# An antibody Fv against the transcriptional activator HlyU

The target was the transcriptional activator HlyU from Alphaproteobacteria: MAILHVTFKDYKFKNMNVRDLIPASGRAADLLRSLSHPQRLLVLCALGDEERSVAELRELLDIDQVPMSQQLMRLRADGLVEARREGTTVYYRITRPEVLTVIEALHSAFCPS

The starting Fv, numbered sequentially along each chain: VH: QVQLLESGAVLARPGTSVKISCKASGFTITDYFMHWVKQRPGQGLEWIGGNDPKEGEPMYDPKFQGRVTITADTSTSTVFMELSSLRSEDTAVYYCARMDEFEFDYWGQGTLVTVSS VL: DIQMTQSPSSLSASVGDRVTITCKASQDISKFLSWYQQKPEKAPKSLIYYADELADGVPSRFSGSGSGTDYTLTISSLQPEDFATYYCLQGLRLPYTFGGGTKVEIK

All structures and binding effects described here were computed, not measured.

## The light-chain L3 and L1 loops

The first variant was light Leu92→Lys + Tyr96→Phe, both in CDR-L3. The starting design could not be placed reliably on the target, so neither original residue had known partners. Predicted binding was essentially unchanged. The variant's position was just as uncertain, and the starting design was kept.

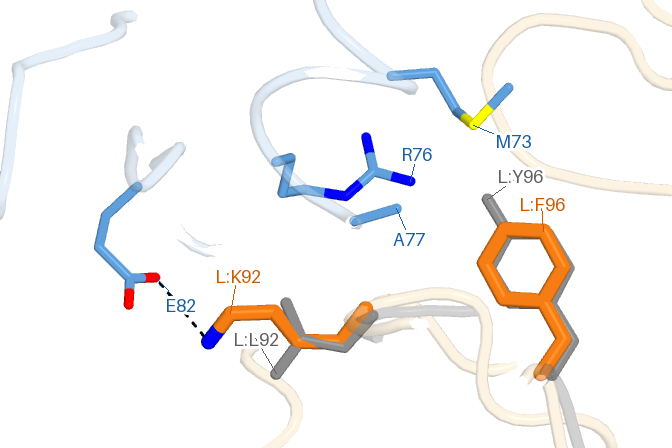
Light Leu92→Lys + Tyr96→Phe with target Met73, Arg76, Ala77 and Glu82; old side chains are gray, new ones orange and target residues blue. Each close-up shows one of several predicted models, with close polar atoms joined by dashes; the discussion ignores those that don't recur across predictions.

Light Leu92→Lys + Arg93→Leu moved a positive charge one position along the same loop, again at residues without known contacts. This variant underperformed the starting design in silico. No dependable binding mode emerged to explain why.

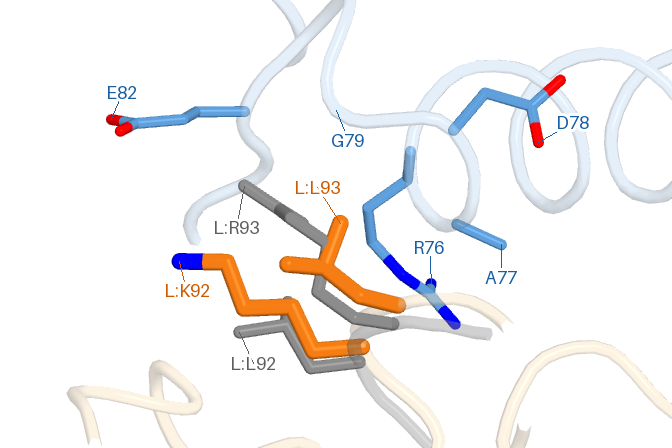
Light Leu92→Lys + Arg93→Leu with target Arg76, Ala77, Asp78, Gly79 and Glu82.

Light Phe32→Ile + Tyr96→Phe replaced an aromatic residue in CDR-L1 and removed a hydroxyl in CDR-L3, neither with an assigned partner. The pair was predicted to improve binding and became the best design so far. A defined complex appeared, with light Ile32 against target Arg76 and light Phe96 against Ala77, both on one target helix. A compact, branched side chain may fit better beside the arginine's hydrocarbon stem, although Ile32 was never tested without Phe96.

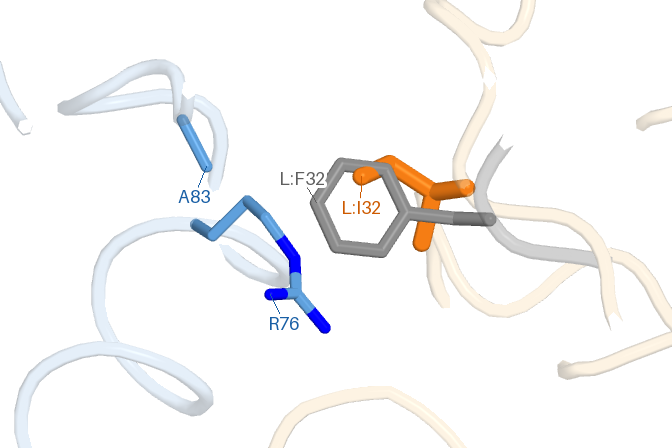
Light Phe32→Ile with target Arg76 and Ala83.

## The heavy-chain H2 and H1 loops and the target's arginines

Heavy Glu57→Gln + light Lys31→Asp changed charges in both chains. Glu57, in CDR-H2, had formed salt bridges with target Arg40 and Arg74, while Lys31, in CDR-L1, had no persistent partner. The variant was predicted to boost binding greatly, and both mutations were carried forward.

Heavy Gln57 hydrogen-bonded to target Arg40 and the Ser36 backbone, and through its own backbone to Arg74. Light Asp31 formed a salt bridge with Arg85 on a target strand, and heavy Glu101 gained a hydrogen bond to target Ser69. Replacing a positive charge with a negative one near Arg85 plausibly helped, but neither mutation was isolated.

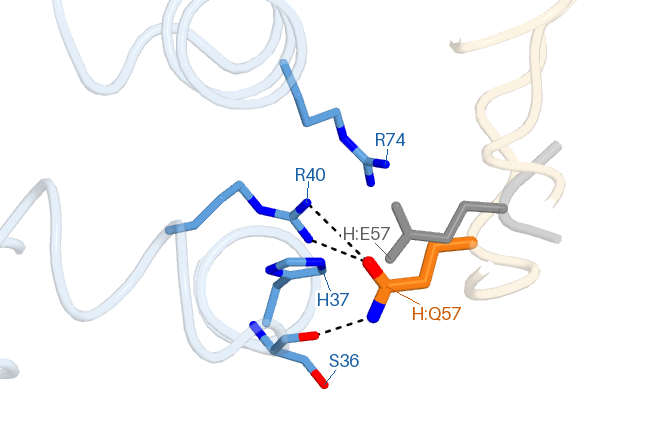
Heavy Glu57→Gln with target Ser36, His37, Arg40 and Arg74.

Heavy Phe33→Ile + Gln57→Glu restored that glutamate and shrank a CDR-H1 residue whose ring had rested on target Gln70, Met73 and Arg74. In silico it roughly matched the best design so far, which was retained. Ile33 kept a backbone hydrogen bond to Gln70 and the packing against Met73 and Arg74, while Glu57 recovered its salt bridges. Unless opposing effects cancelled, the charge at heavy position 57 mattered little.

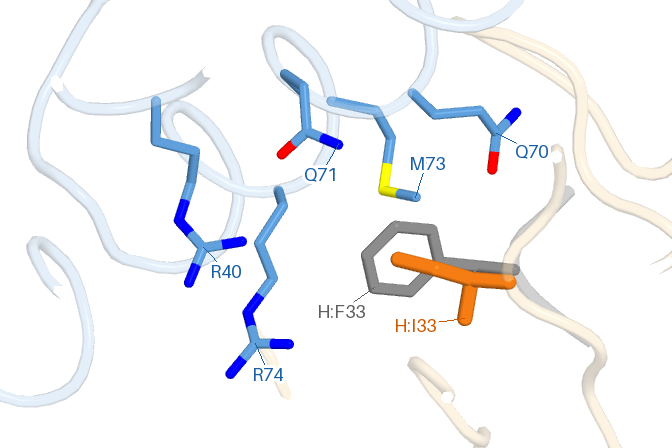
Heavy Phe33→Ile with target Gln70, Met73 and Arg74.

Heavy Phe33→Ile + Gln57→Ile repeated the ring replacement and removed the amide of a residue that had bonded to target Ser36, Arg40 and Arg74. Again predicted binding hardly moved, and neither mutation was kept. Ile33 behaved as before, whereas Ile57 gave up the hydrogen bonds and leaned on target Arg33. Position 57 thus seemed to accept acidic, neutral polar and hydrophobic side chains.

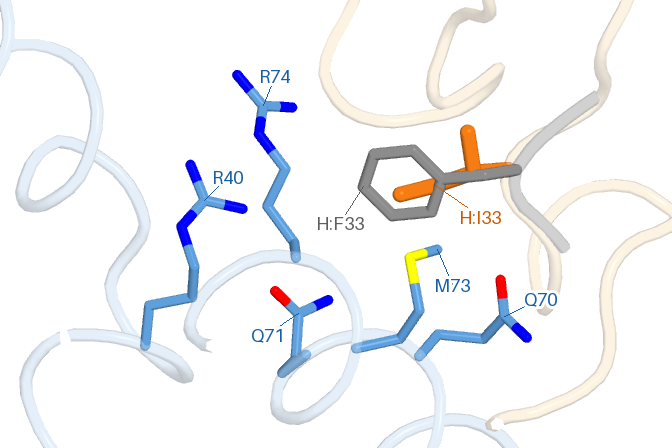
Heavy Phe33→Ile with target Arg40, Gln70, Gln71, Met73 and Arg74.

## The H3 loop and the surrounding contacts

Heavy Glu101→Asp + light Asp31→Asn shortened one acid and neutralized another. Glu101, in CDR-H3, had hydrogen-bonded to target Ser69 and Tyr92, and through its backbone to Arg76; Asp31 had paired with Arg85. These conservative mutations were predicted to impair binding severely and were discarded. The Fv no longer settled into a clear position. Aspartate may have been too short to reach Ser69 and Tyr92, and asparagine cannot form a salt bridge, but their effects could not be separated.

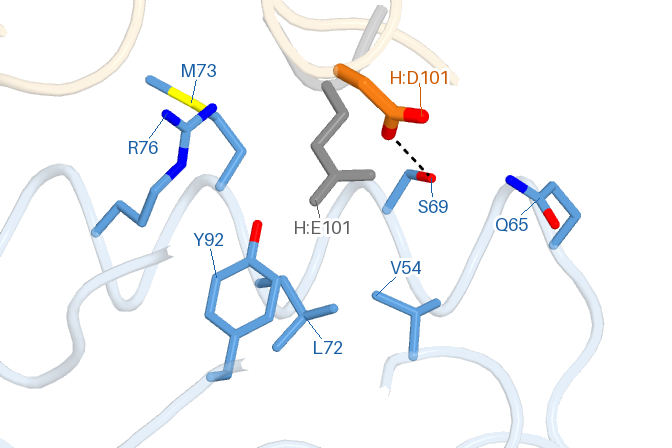
Heavy Glu101→Asp with target Ser69, Arg76 and Tyr92.

Next came heavy Asp52→Gly + light Leu94→Asp. Asp52, in CDR-H2, had only grazed target His37 and Gln71, while Leu94, in CDR-L3, had covered Ala77 and bonded to it backbone to backbone. The variant underperformed the best design so far by a wide margin in silico, leaving no reliable complex. A carboxylate would suit the nonpolar Ala77 poorly, especially with target Asp78 next door, and glycine may also have loosened the heavy-chain loop.

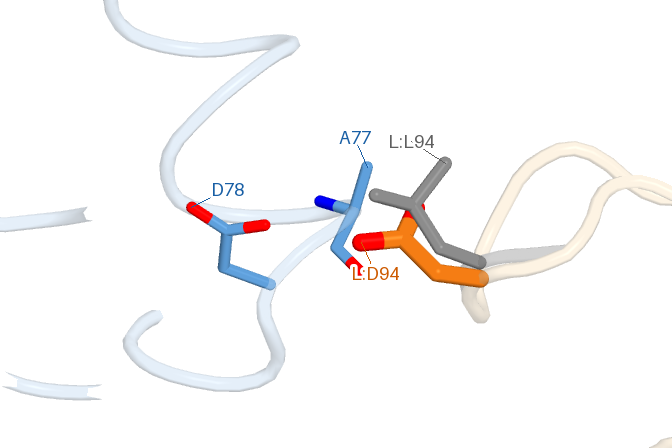
Light Leu94→Asp, superimposed on the earlier design's pose, with target Ala77 and Asp78.

Heavy Phe102→Leu + light Tyr50→Glu replaced aromatic rings in CDR-H3 and CDR-L2. Phe102 had lain against target Arg76 and Val90, and Tyr50 against Arg85 and Val90, with a backbone hydrogen bond to Arg85. Predicted binding diminished sharply, and the pair was dropped. The binding mode became uncertain. Flat rings can cover both an arginine and a valine, and losing that cover probably outweighed any attraction between the new glutamate and Arg85.

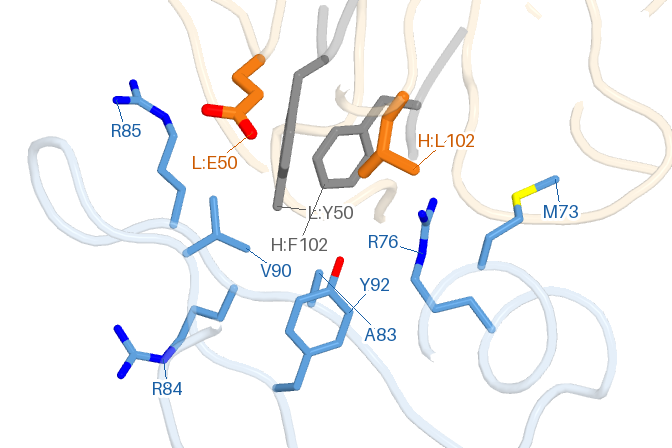
Light Tyr50→Glu + heavy Phe102→Leu with target Arg76, Arg85 and Val90.

## Around target Met73 and His37

Heavy Glu55→Ser + light Phe96→Trp shrank a CDR-H2 residue touching target His37 and enlarged the ring beside Ala77. The result was about even in silico, so the best design so far stood. Trp96 reached Met73 as well as Ala77, but Ser55 had no lasting contact, and heavy Gln57 lost its hydrogen bonds to target Ser36 and Arg74. Gains and losses may have offset each other.

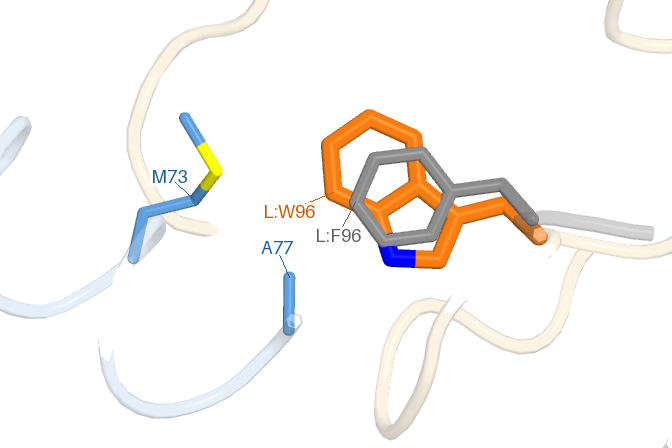
Light Phe96→Trp with target Met73 and Ala77.

In heavy Met99→Leu + light Asp31→Gly, the methionine of CDR-H3 had touched target Met73 and made a backbone hydrogen bond to Gln70, and the aspartate had paired with Arg85. This combination was predicted to diminish binding and was not adopted.

The Fv shifted on the target. Leu99 still met Met73 but lost its hydrogen bond, and Gly31 only brushed Arg85. Heavy Tyr32 left target Val66 and Gln70, and heavy Phe33 lost its backbone bond to Gln70. New contacts, including a salt bridge from heavy Glu55 to target Arg40, apparently did not compensate.

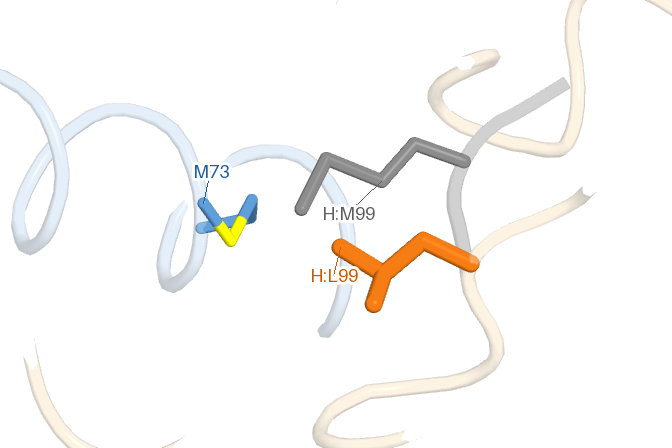
Heavy Met99→Leu with target Met73.

Heavy Asp52→Leu, made alone, replaced the acid that skimmed target His37 and Gln71. It outperformed the best design so far in silico and took its place. Leu52 made similarly faint contact, but nearby heavy Glu55 gained salt bridges to target Arg40 and Arg74. The benefit therefore looked indirect: removing a neighboring negative charge may have let Glu55 turn toward the arginines.

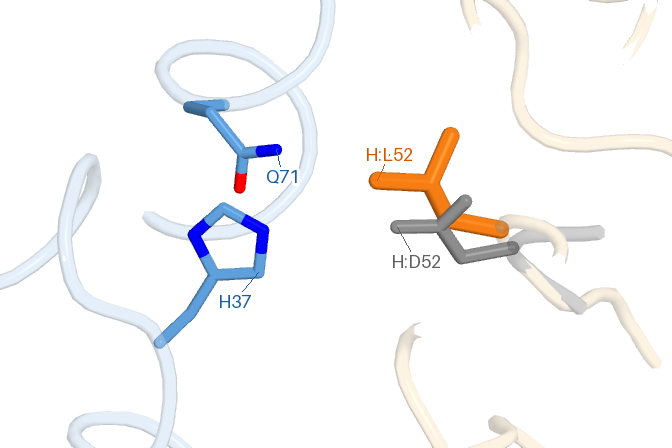
Heavy Asp52→Leu with target His37 and Gln71.

Heavy Glu55→Tyr + light Tyr50→Gln removed the glutamate engaging target His37, Arg40 and Arg74, together with the ring covering Arg85 and Val90. A large loss of binding was predicted, and the variant was set aside. It could not be positioned with confidence. Lost salt bridges, added bulk or lost aromatic packing could each have contributed; serine had been tolerated at heavy position 55, though before those bridges formed.

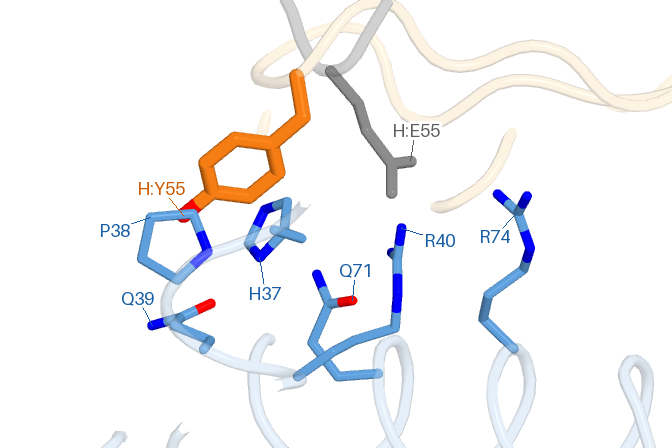
Heavy Glu55→Tyr, superimposed on the earlier design's pose, with target His37, Arg40 and Arg74.

## Around target Val66 and Ala77

The single mutation heavy Tyr32→Glu altered a CDR-H1 residue that had rested on target Val66 and Gln70. It was predicted to impair binding greatly and was rejected. Glu32 lost Val66 and scarcely reached Gln70, while heavy Asp31 picked up a contact with target Pro67. This helical patch seemed to need a broad, largely nonpolar surface that glutamate could not supply.

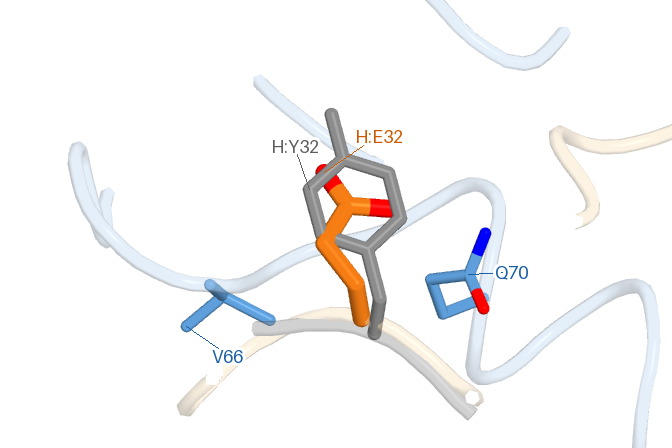
Heavy Tyr32→Glu with target Val66 and Gln70.

Heavy Tyr32→Leu + light Phe96→Leu put aliphatic side chains in place of the ring on target Val66 and Gln70 and the ring that by now touched Met73 and Ala77. In silico, this variant heavily underperformed the best design so far. No well-defined complex remained. Hydrophobicity alone was apparently insufficient at one or both sites, perhaps because leucine lacks a ring's reach and flat face.

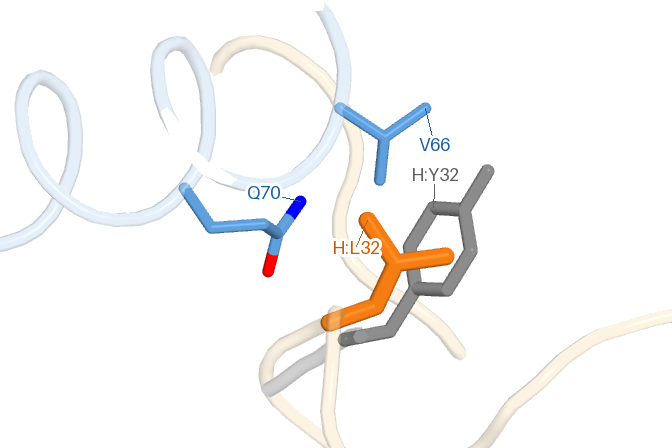
Heavy Tyr32→Leu, superimposed on the earlier design's pose, with target Val66 and Gln70.

## What the target favors

The best design overall carried heavy Asp52→Leu + Glu57→Gln and light Lys31→Asp + Phe32→Ile + Tyr96→Phe. It had a confidently modelled interface and was predicted to bind far better than the starting design.

Its sequence was: VH: QVQLLESGAVLARPGTSVKISCKASGFTITDYFMHWVKQRPGQGLEWIGGNLPKEGQPMYDPKFQGRVTITADTSTSTVFMELSSLRSEDTAVYYCARMDEFEFDYWGQGTLVTVSS VL: DIQMTQSPSSLSASVGDRVTITCKASQDISDILSWYQQKPEKAPKSLIYYADELADGVPSRFSGSGSGTDYTLTISSLQPEDFATYYCLQGLRLPFTFGGGTKVEIK

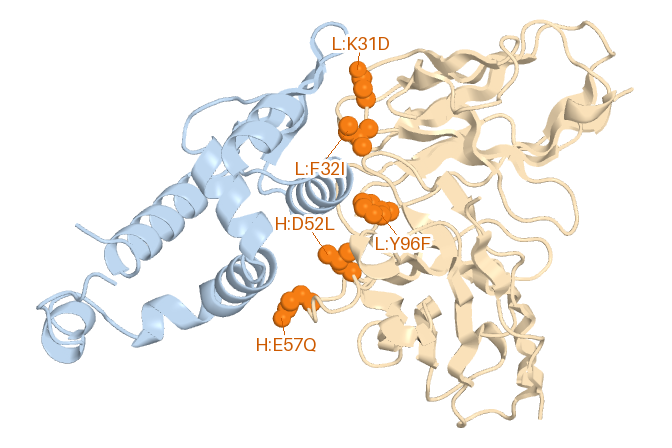
The whole final complex, with the target pale blue, the binder pale orange and side chains that differ from the start as orange spheres.

The predictions favored aromatic and hydrophobic cover along the target helix from Val66 to Ala77. Heavy Tyr32 on Val66 and Gln70 had the most direct support. Heavy Met99 and light Phe96 met Met73, light Ile32 met Arg76, and light Leu94 met Ala77. The rings of heavy Phe102 and light Tyr50 extended this cover to target Val90.

They also favored well-placed acids: light Asp31, joined by light Asp52 and Glu53, at target Arg85; heavy Glu55 at Arg40 and Arg74; and the long heavy Glu101 at Ser69 and Tyr92. Heavy position 52 did better with leucine than aspartate, while heavy positions 33 and 57 appeared tolerant.

The predictions argued most clearly against replacing heavy Tyr32 with an acid. On evidence from paired mutations only, they also discouraged charging light Leu94, shortening heavy Glu101, neutralizing light Asp31, or removing the rings at heavy 102, light 50 and light 96. Although the target surface was rich in arginine, added negative charge did not appear to make up for lost packing.